Client: An arginine in a loop of the target meets two acidic side chains and a histidine from my 83-residue minibinder. The target is an anti-sigma factor antagonist from the Terrabacteria group.

Target: MEFGEQDAGTYMTLAPEGRLNLISAPPLKARVDDLVREGRTRVVVDLGAVDHIDSSGLGALVGGLKAARQAGGDLRIARAGEQVRAVLKLTNLDRILVPYRTVEEAGHDW

Starting binder: SGLSREEFEDEYHEILDRALFRASDEELGRLFRAIERLLKEVLASGVEDPVAEMVRRSPAIFAEFIKDIGAEDLLRRFRELLR

In silico complex, binder last:
Amino acid sequence: MEFGEQDAGTYMTLAPEGRLNLISAPPLKARVDDLVREGRTRVVVDLGAVDHIDSSGLGALVGGLKAARQAGGDLRIARAGEQVRAVLKLTNLDRILVPYRTVEEAGHDW
Amino acid sequence: SGLSREEFEDEYHEILDRALFRASDEELGRLFRAIERLLKEVLASGVEDPVAEMVRRSPAIFAEFIKDIGAEDLLRRFRELLR
Repeated sequence: MEFGEQDAGTYMTLAPEGRLNLISAPPLKARVDDLVREGRTRVVVDLGAVDHIDSSGLGALVGGLKAARQAGGDLRIARAGEQVRAVLKLTNLDRILVPYRTVEEAGHDW
Repeated sequence: SGLSREEFEDEYHEILDRALFRASDEELGRLFRAIERLLKEVLASGVEDPVAEMVRRSPAIFAEFIKDIGAEDLLRRFRELLR
């Protein structure tokens, strides 16, 4: 599965679309891992076009966060819709994966 | 526990953050599948406040996860924090 990418200079933006699930989560995680390997350790995942996330999607986001932080960077999420925000709140992950309102806000201090 | 609400939440999330970063991708997958199963159960149950129900029940899921990854130091801290 492919998704949009943008180089913002000091960070990379990845923009998956539709559902972040068993099918689409592995390619997203793999791309974060590749970016980290290439030295691009600051990543914003733009969730503005994502309407649904399940356990596979959560795992990919947390796994990507782990990889980025271990390399000295970070992974942040932006533009999470109501379903994604509800899932993060209900699972107690909203303090670990803070949902920024905009991509620019998520990358502000980079 | 004797902690303020803020201190409790800070310790709770510190332990969870440490456990999440210690876990393998496979262990994270099992955790999030367990959380998803609980969420589906809570929503299907028709409880008045599903957020409160998740807050009440998800710590047991996290404790099992911390145990499964072999983080006995974090498990002890987590159990002490909860009671």

Consultant: Every structure and outcome here is computed, with no binding measurements behind it. Each mutant is compared with the parent, the best design so far.

Client: H13R changes a binder histidine in helix 1 that rests against that target arginine, R95. True or false: predicted binding weakens.

Consultant: False; it is predicted to be roughly equal. The new arginine still touches R95, though the binder's D10 loses its salt bridge there. The parent stays.

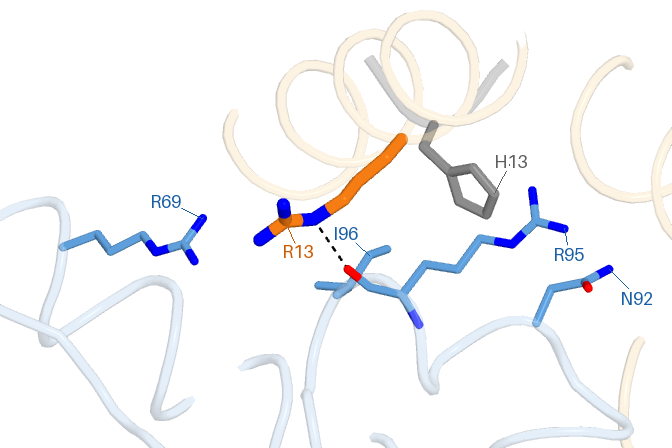
H13R near target R69, N92, R95 and I96, with the old side chain gray, the new one orange and target residues blue. Only one of the repeated predictions is pictured each time, with dashes for its possible hydrogen bonds; a bond that most other predictions lack is treated as absent in the text.

Client: In binder helix 2, I35 touches target T91. How does I35L change predicted affinity?

Consultant: It probably raises it, and this becomes the parent. Leucine touches the same threonine; lacking a branch next to the backbone, it may sit more comfortably in the helix.

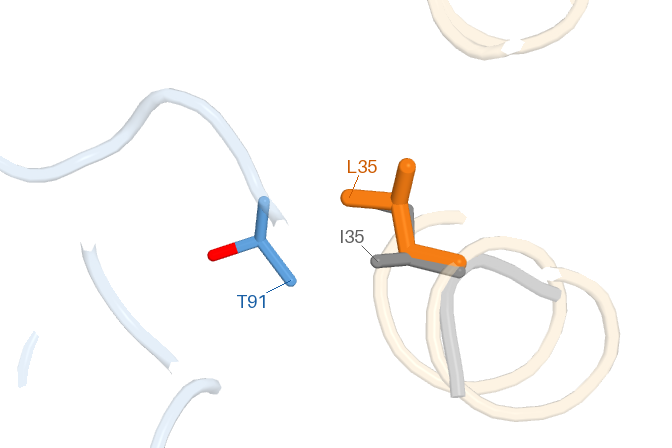
I35L beside target T91.

Client: Binder F32 nestles among target S55, L58, G59, V62 and L93, while its neighbor R33 grazes S55. Suppose F32Y/R33K is introduced?

Consultant: Predicted binding weakens greatly, so neither change stays. No reliable pose emerges to show new contacts. The hydroxyl may suit that largely nonpolar patch poorly, but this pair cannot assign blame.

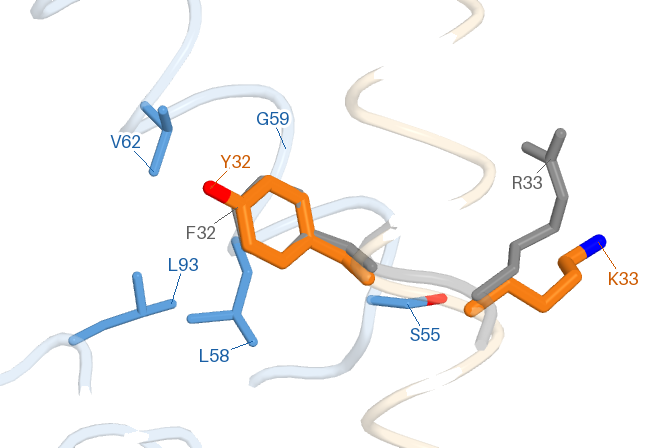
F32Y/R33K with target S55, L58, G59, V62 and L93.

Client: Binder L35 touches target T91, and F62 in helix 3 touches target N92. Which is predicted to bind more tightly, L35S/F62V or the parent?

Consultant: Neither, so the parent stays. Serine only brushes T91 and valine has no stable contact. Binder Y12 now reaches target N92, and L16 and D17 reach target I96, which may compensate.

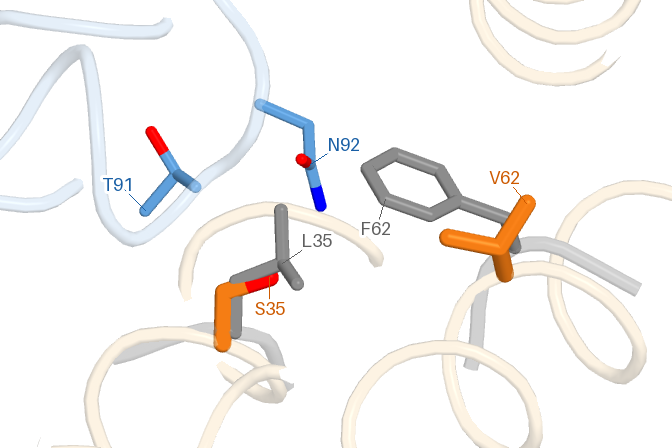
L35S/F62V with target T91 and N92.

Client: In this parent, H13 hydrogen-bonds to target N92 and leans on R95. Would you keep H13Q or drop it?

Consultant: Predicted binding doesn't shift, so histidine stays. Glutamine preserves both contacts, which may be why. Binder D17 trades its salt bridge with target R69 for contact with I96, and binder F21 meets target K66.

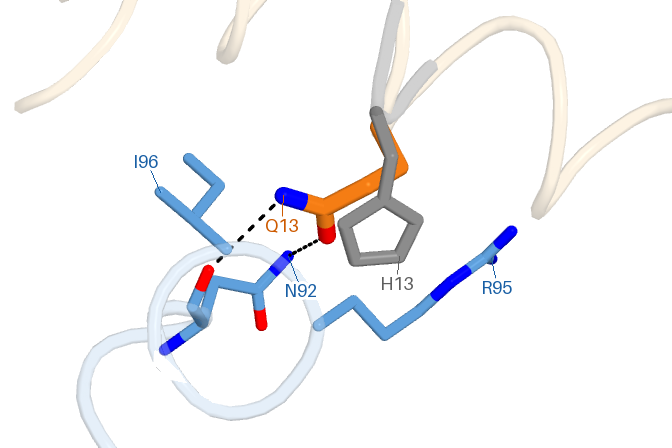
H13Q with target N92, R95 and I96.

Client: Binder D17, in helix 1, pairs with target R69. True or false: D17N is predicted to bind less tightly.

Consultant: False; the prediction is about level, and the parent stays. Neutral asparagine only skims R69 and I96, suggesting that the salt bridge adds little.

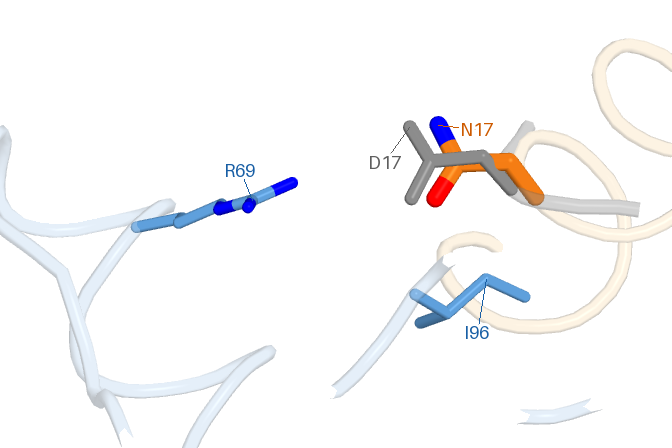
D17N with target R69 and I96.

Client: V55, in binder helix 3, has no lasting contact with the target. What does V55R do to affinity?

Consultant: It raises predicted affinity greatly and becomes the parent. Arginine hydrogen-bonds to target N92, its length probably bringing a donor to a loop that valine cannot reach.

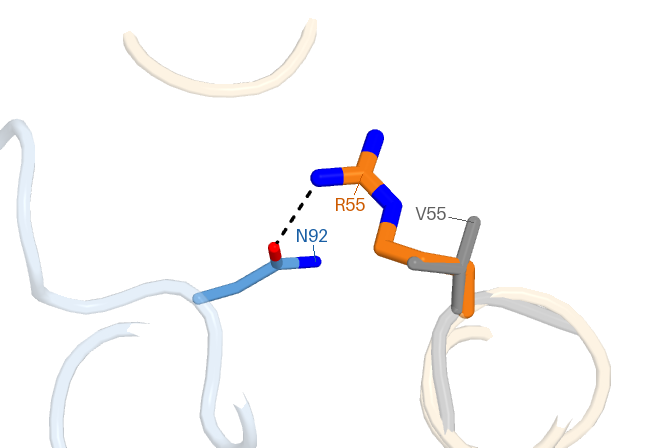
V55R beside target N92.

Client: Binder H13 lies against target R95. Does H13A make the binder less sticky?

Consultant: No, it is predicted to be equally sticky, and the parent stays. Alanine still touches R95. Binder R55 loses its hydrogen bond to N92, perhaps offset by a new salt bridge from binder E6 to R95.

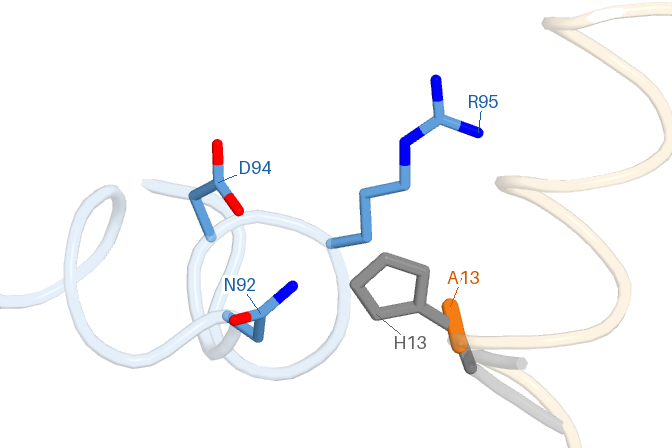
H13A with target N92, D94 and R95.

Client: V51, in binder helix 3, sits against target K89 and L90. Suppose V51Y goes in?

Consultant: Little change in binding is expected, so valine stays. Tyrosine touches the same two residues, and its extra bulk apparently buys nothing.

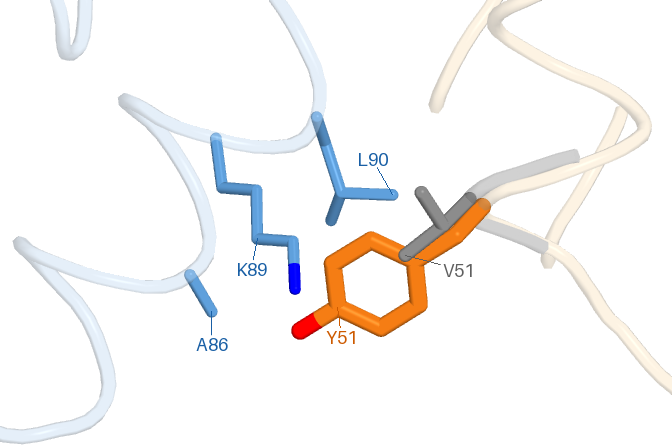
V51Y with target A86, K89 and L90.

Client: V51W replaces that same valine against K89 and L90. Which binds more tightly, mutant or parent?

Consultant: The parent, by prediction, so it stays. Tryptophan keeps both partners, so contacts don't explain the loss. Its double ring may be harder to accommodate than tyrosine's single one.

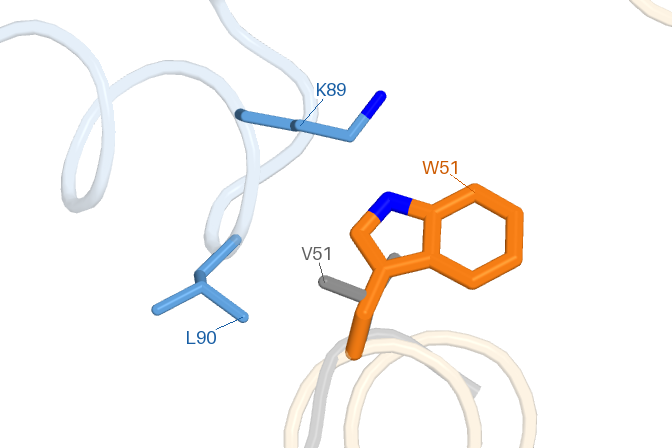
V51W with target K89 and L90.

Client: H13Y puts a larger ring where the binder's histidine meets target R95. Keep it or drop it?

Consultant: Either way, predicted binding holds level; histidine stays. Tyrosine touches target N92, R95 and I96. Binder E9 pairs with R95, and binder S58 replaces R55 in hydrogen-bonding to N92, so gains and losses may cancel.

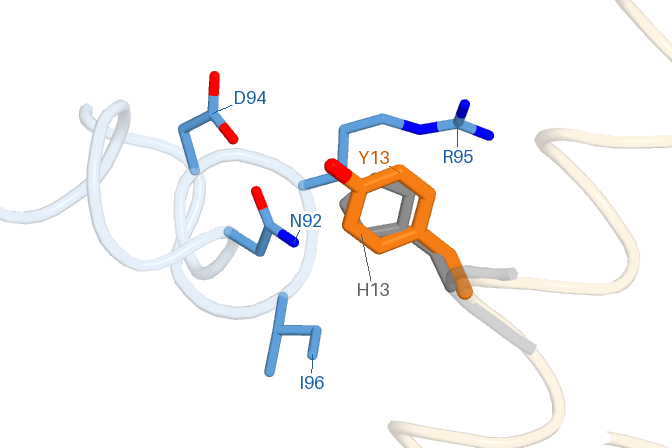
H13Y with target N92, D94, R95 and I96.

Client: D17A removes the binder carboxylate that pairs with target R69. True or false: predicted binding falls.

Consultant: False; it is predicted to be much the same, and the parent stays. Alanine rests on target I96, and again the charge seems dispensable.

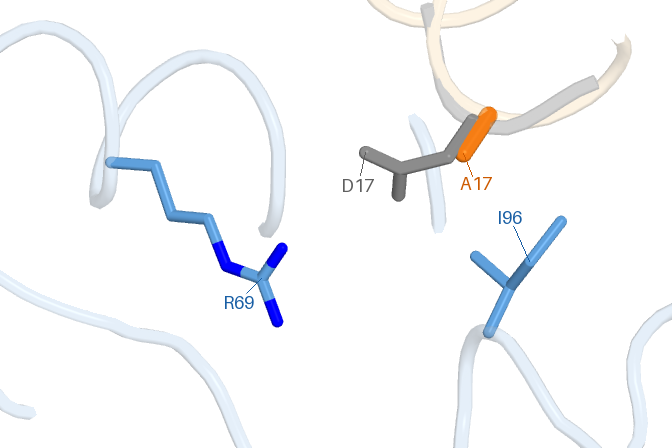
D17A with target R69 and I96.

Client: How does H13K, at the binder's contact with target R95, change affinity?

Consultant: Predicted affinity drops sharply, so histidine stays. Lysine hardly reaches R95, binder E9 takes over D10's salt bridge, and R55 loses its bond to N92. Charge repulsion is a tempting explanation, but arginine is tolerated here in the starting design, and each lost contact also disappears in a harmless mutant. The cause is unclear.

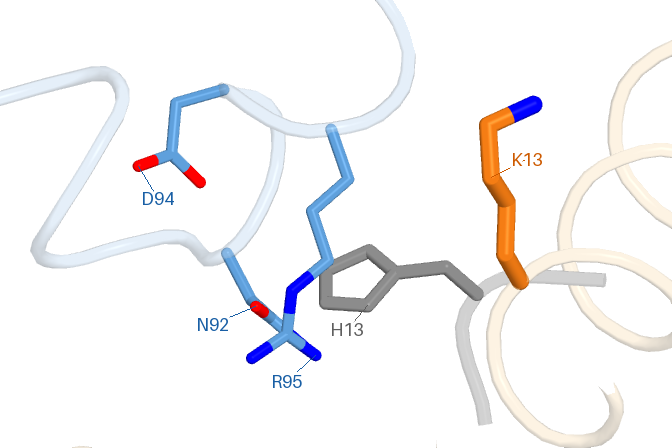
H13K with target N92, D94 and R95.

Client: Take F32Y alone, where the binder's ring meets target S55, L58, G59, V62 and L93. Is it less sticky?

Consultant: Yes, far less in the prediction, so phenylalanine stays. Tyrosine keeps those neighbors, while R55's hydrogen bond to N92 disappears. Burying a hydroxyl in a snug, mostly nonpolar patch is probably costly.

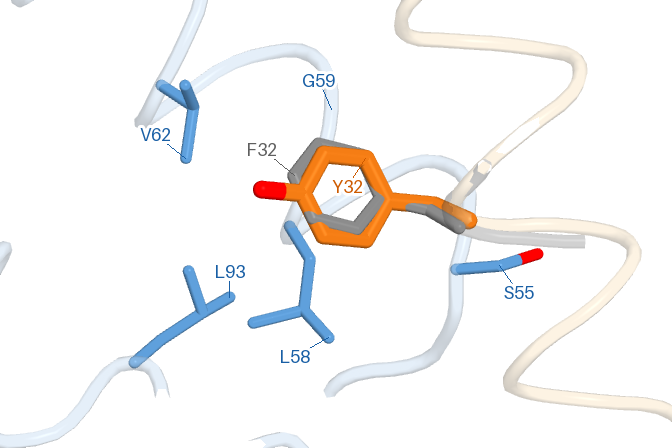
F32Y with target S55, L58, G59, V62 and L93.

Client: Suppose D17N goes into the present parent, where the aspartate still pairs with target R69?

Consultant: Predicted binding hardly moves, and the parent stays. As before, asparagine makes only glancing contact with R69 and I96, apparently at little cost.

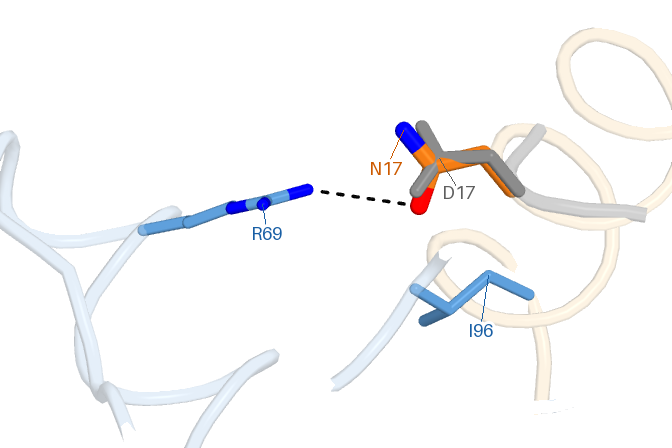
D17N beside target R69 and I96.

Client: L16, in binder helix 1, just brushes target N92 and I96. Which binds more tightly, L16Y or the parent?

Consultant: L16Y is predicted to, and it becomes the parent. Tyrosine lies against target N92, L93 and I96 and hydrogen-bonds to the backbone of T91. The ring probably fills spare room while giving its hydroxyl a partner.

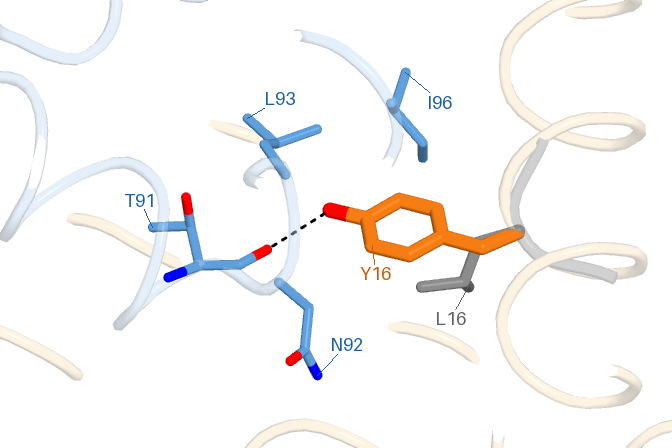
L16Y with target T91, N92, L93 and I96.

Client: Binder L39, in helix 2, touches target L90, and binder F62 touches N92. Would you keep L39I/F62I?

Consultant: Keep it; predicted binding improves, making it the parent. I39 still meets L90, while I62 makes no consistent contact. Binder Y12 now rests on N92 and hydrogen-bonds to it, and V51 leaves L90. Removing the ring may make room for Y12, but neither change can take the credit alone.

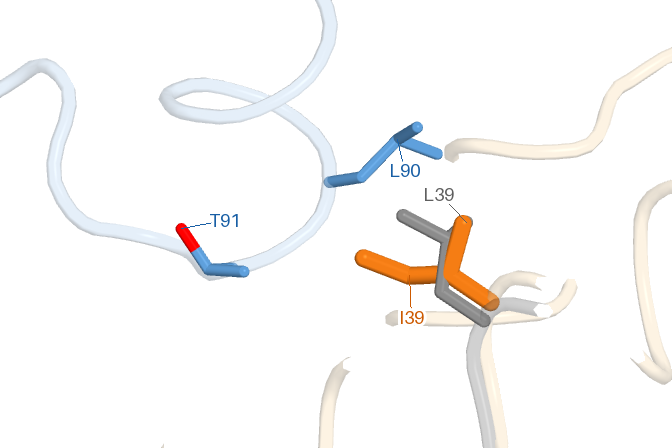
L39I with target L90 and T91.

Client: Binder D17 now touches target I96 as well as pairing with R69. True or false: D17Q is predicted to bind less tightly.

Consultant: False; the two are predicted to be comparable, and the parent stays. Glutamine keeps I96 without the salt bridge, and binder F21 shifts from target Q70 to L65. Position 17 appears permissive.

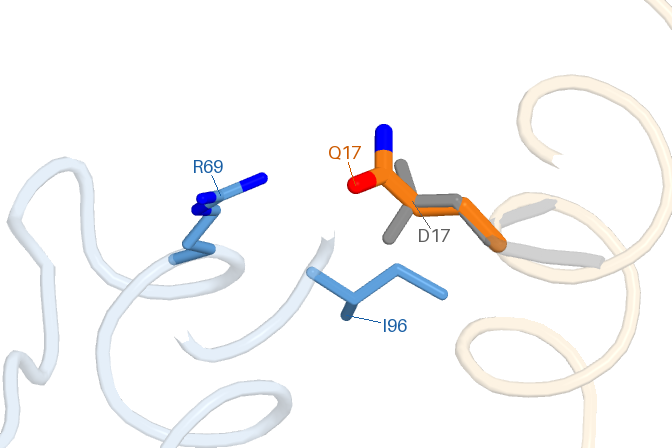
D17Q with target R69 and I96.

Client: Binder R33 only grazes target S55. How does R33E change affinity?

Consultant: It probably leaves predicted affinity unchanged, so arginine stays. Glutamate's contact with S55 is just as faint, suggesting that the position is too peripheral for charge to matter.

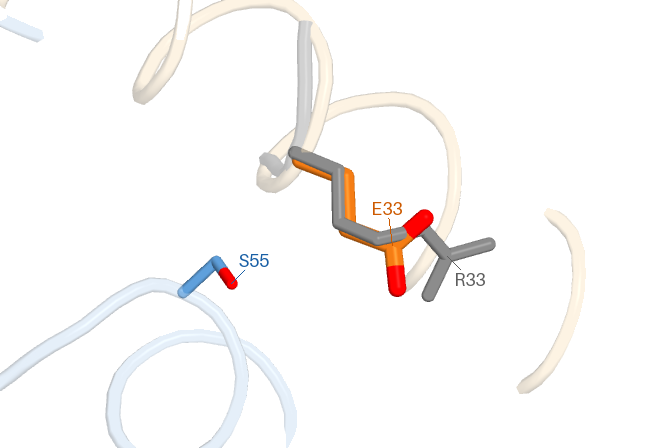
R33E beside target S55.

Client: Which design comes out best overall?

Consultant: The one carrying L16Y/I35L/L39I/V55R/F62I. It is predicted to bind far better than the start, with a confidently modelled interface.

Final binder: SGLSREEFEDEYHEIYDRALFRASDEELGRLFRALERLIKEVLASGVEDPVAEMRRRSPAIIAEFIKDIGAEDLLRRFRELLR

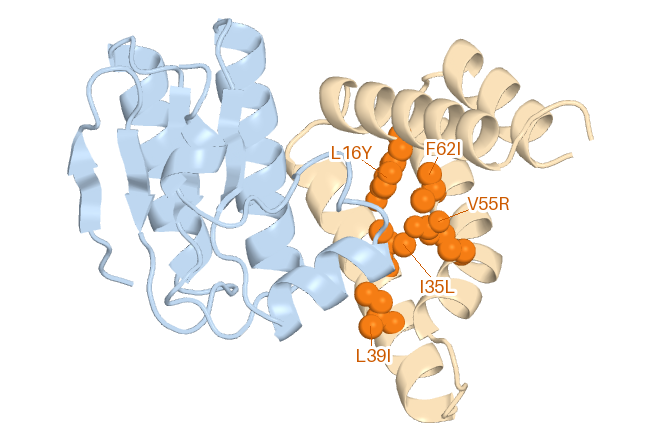
The final complex, with the target pale blue, the binder pale orange and side chains that differ from the start as orange spheres.

Client: So what does this target want from a binder?

Consultant: The predictions favor phenylalanine at binder position 32, against the target's nonpolar patch around L58, G59 and V62. They also favor side chains that reach the target's loop and hydrogen-bond there: tyrosine at 16 for the T91 backbone and arginine at 55 for N92. Leucine is preferred to isoleucine at 35, and isoleucines at 39 and 62 are favored as a pair.

Binder positions 17 and 33 appear to need no particular charge, and 13 accepts several shapes. The predictions argue against tyrosine at 32, lysine at 13 and, less strongly, tryptophan at 51.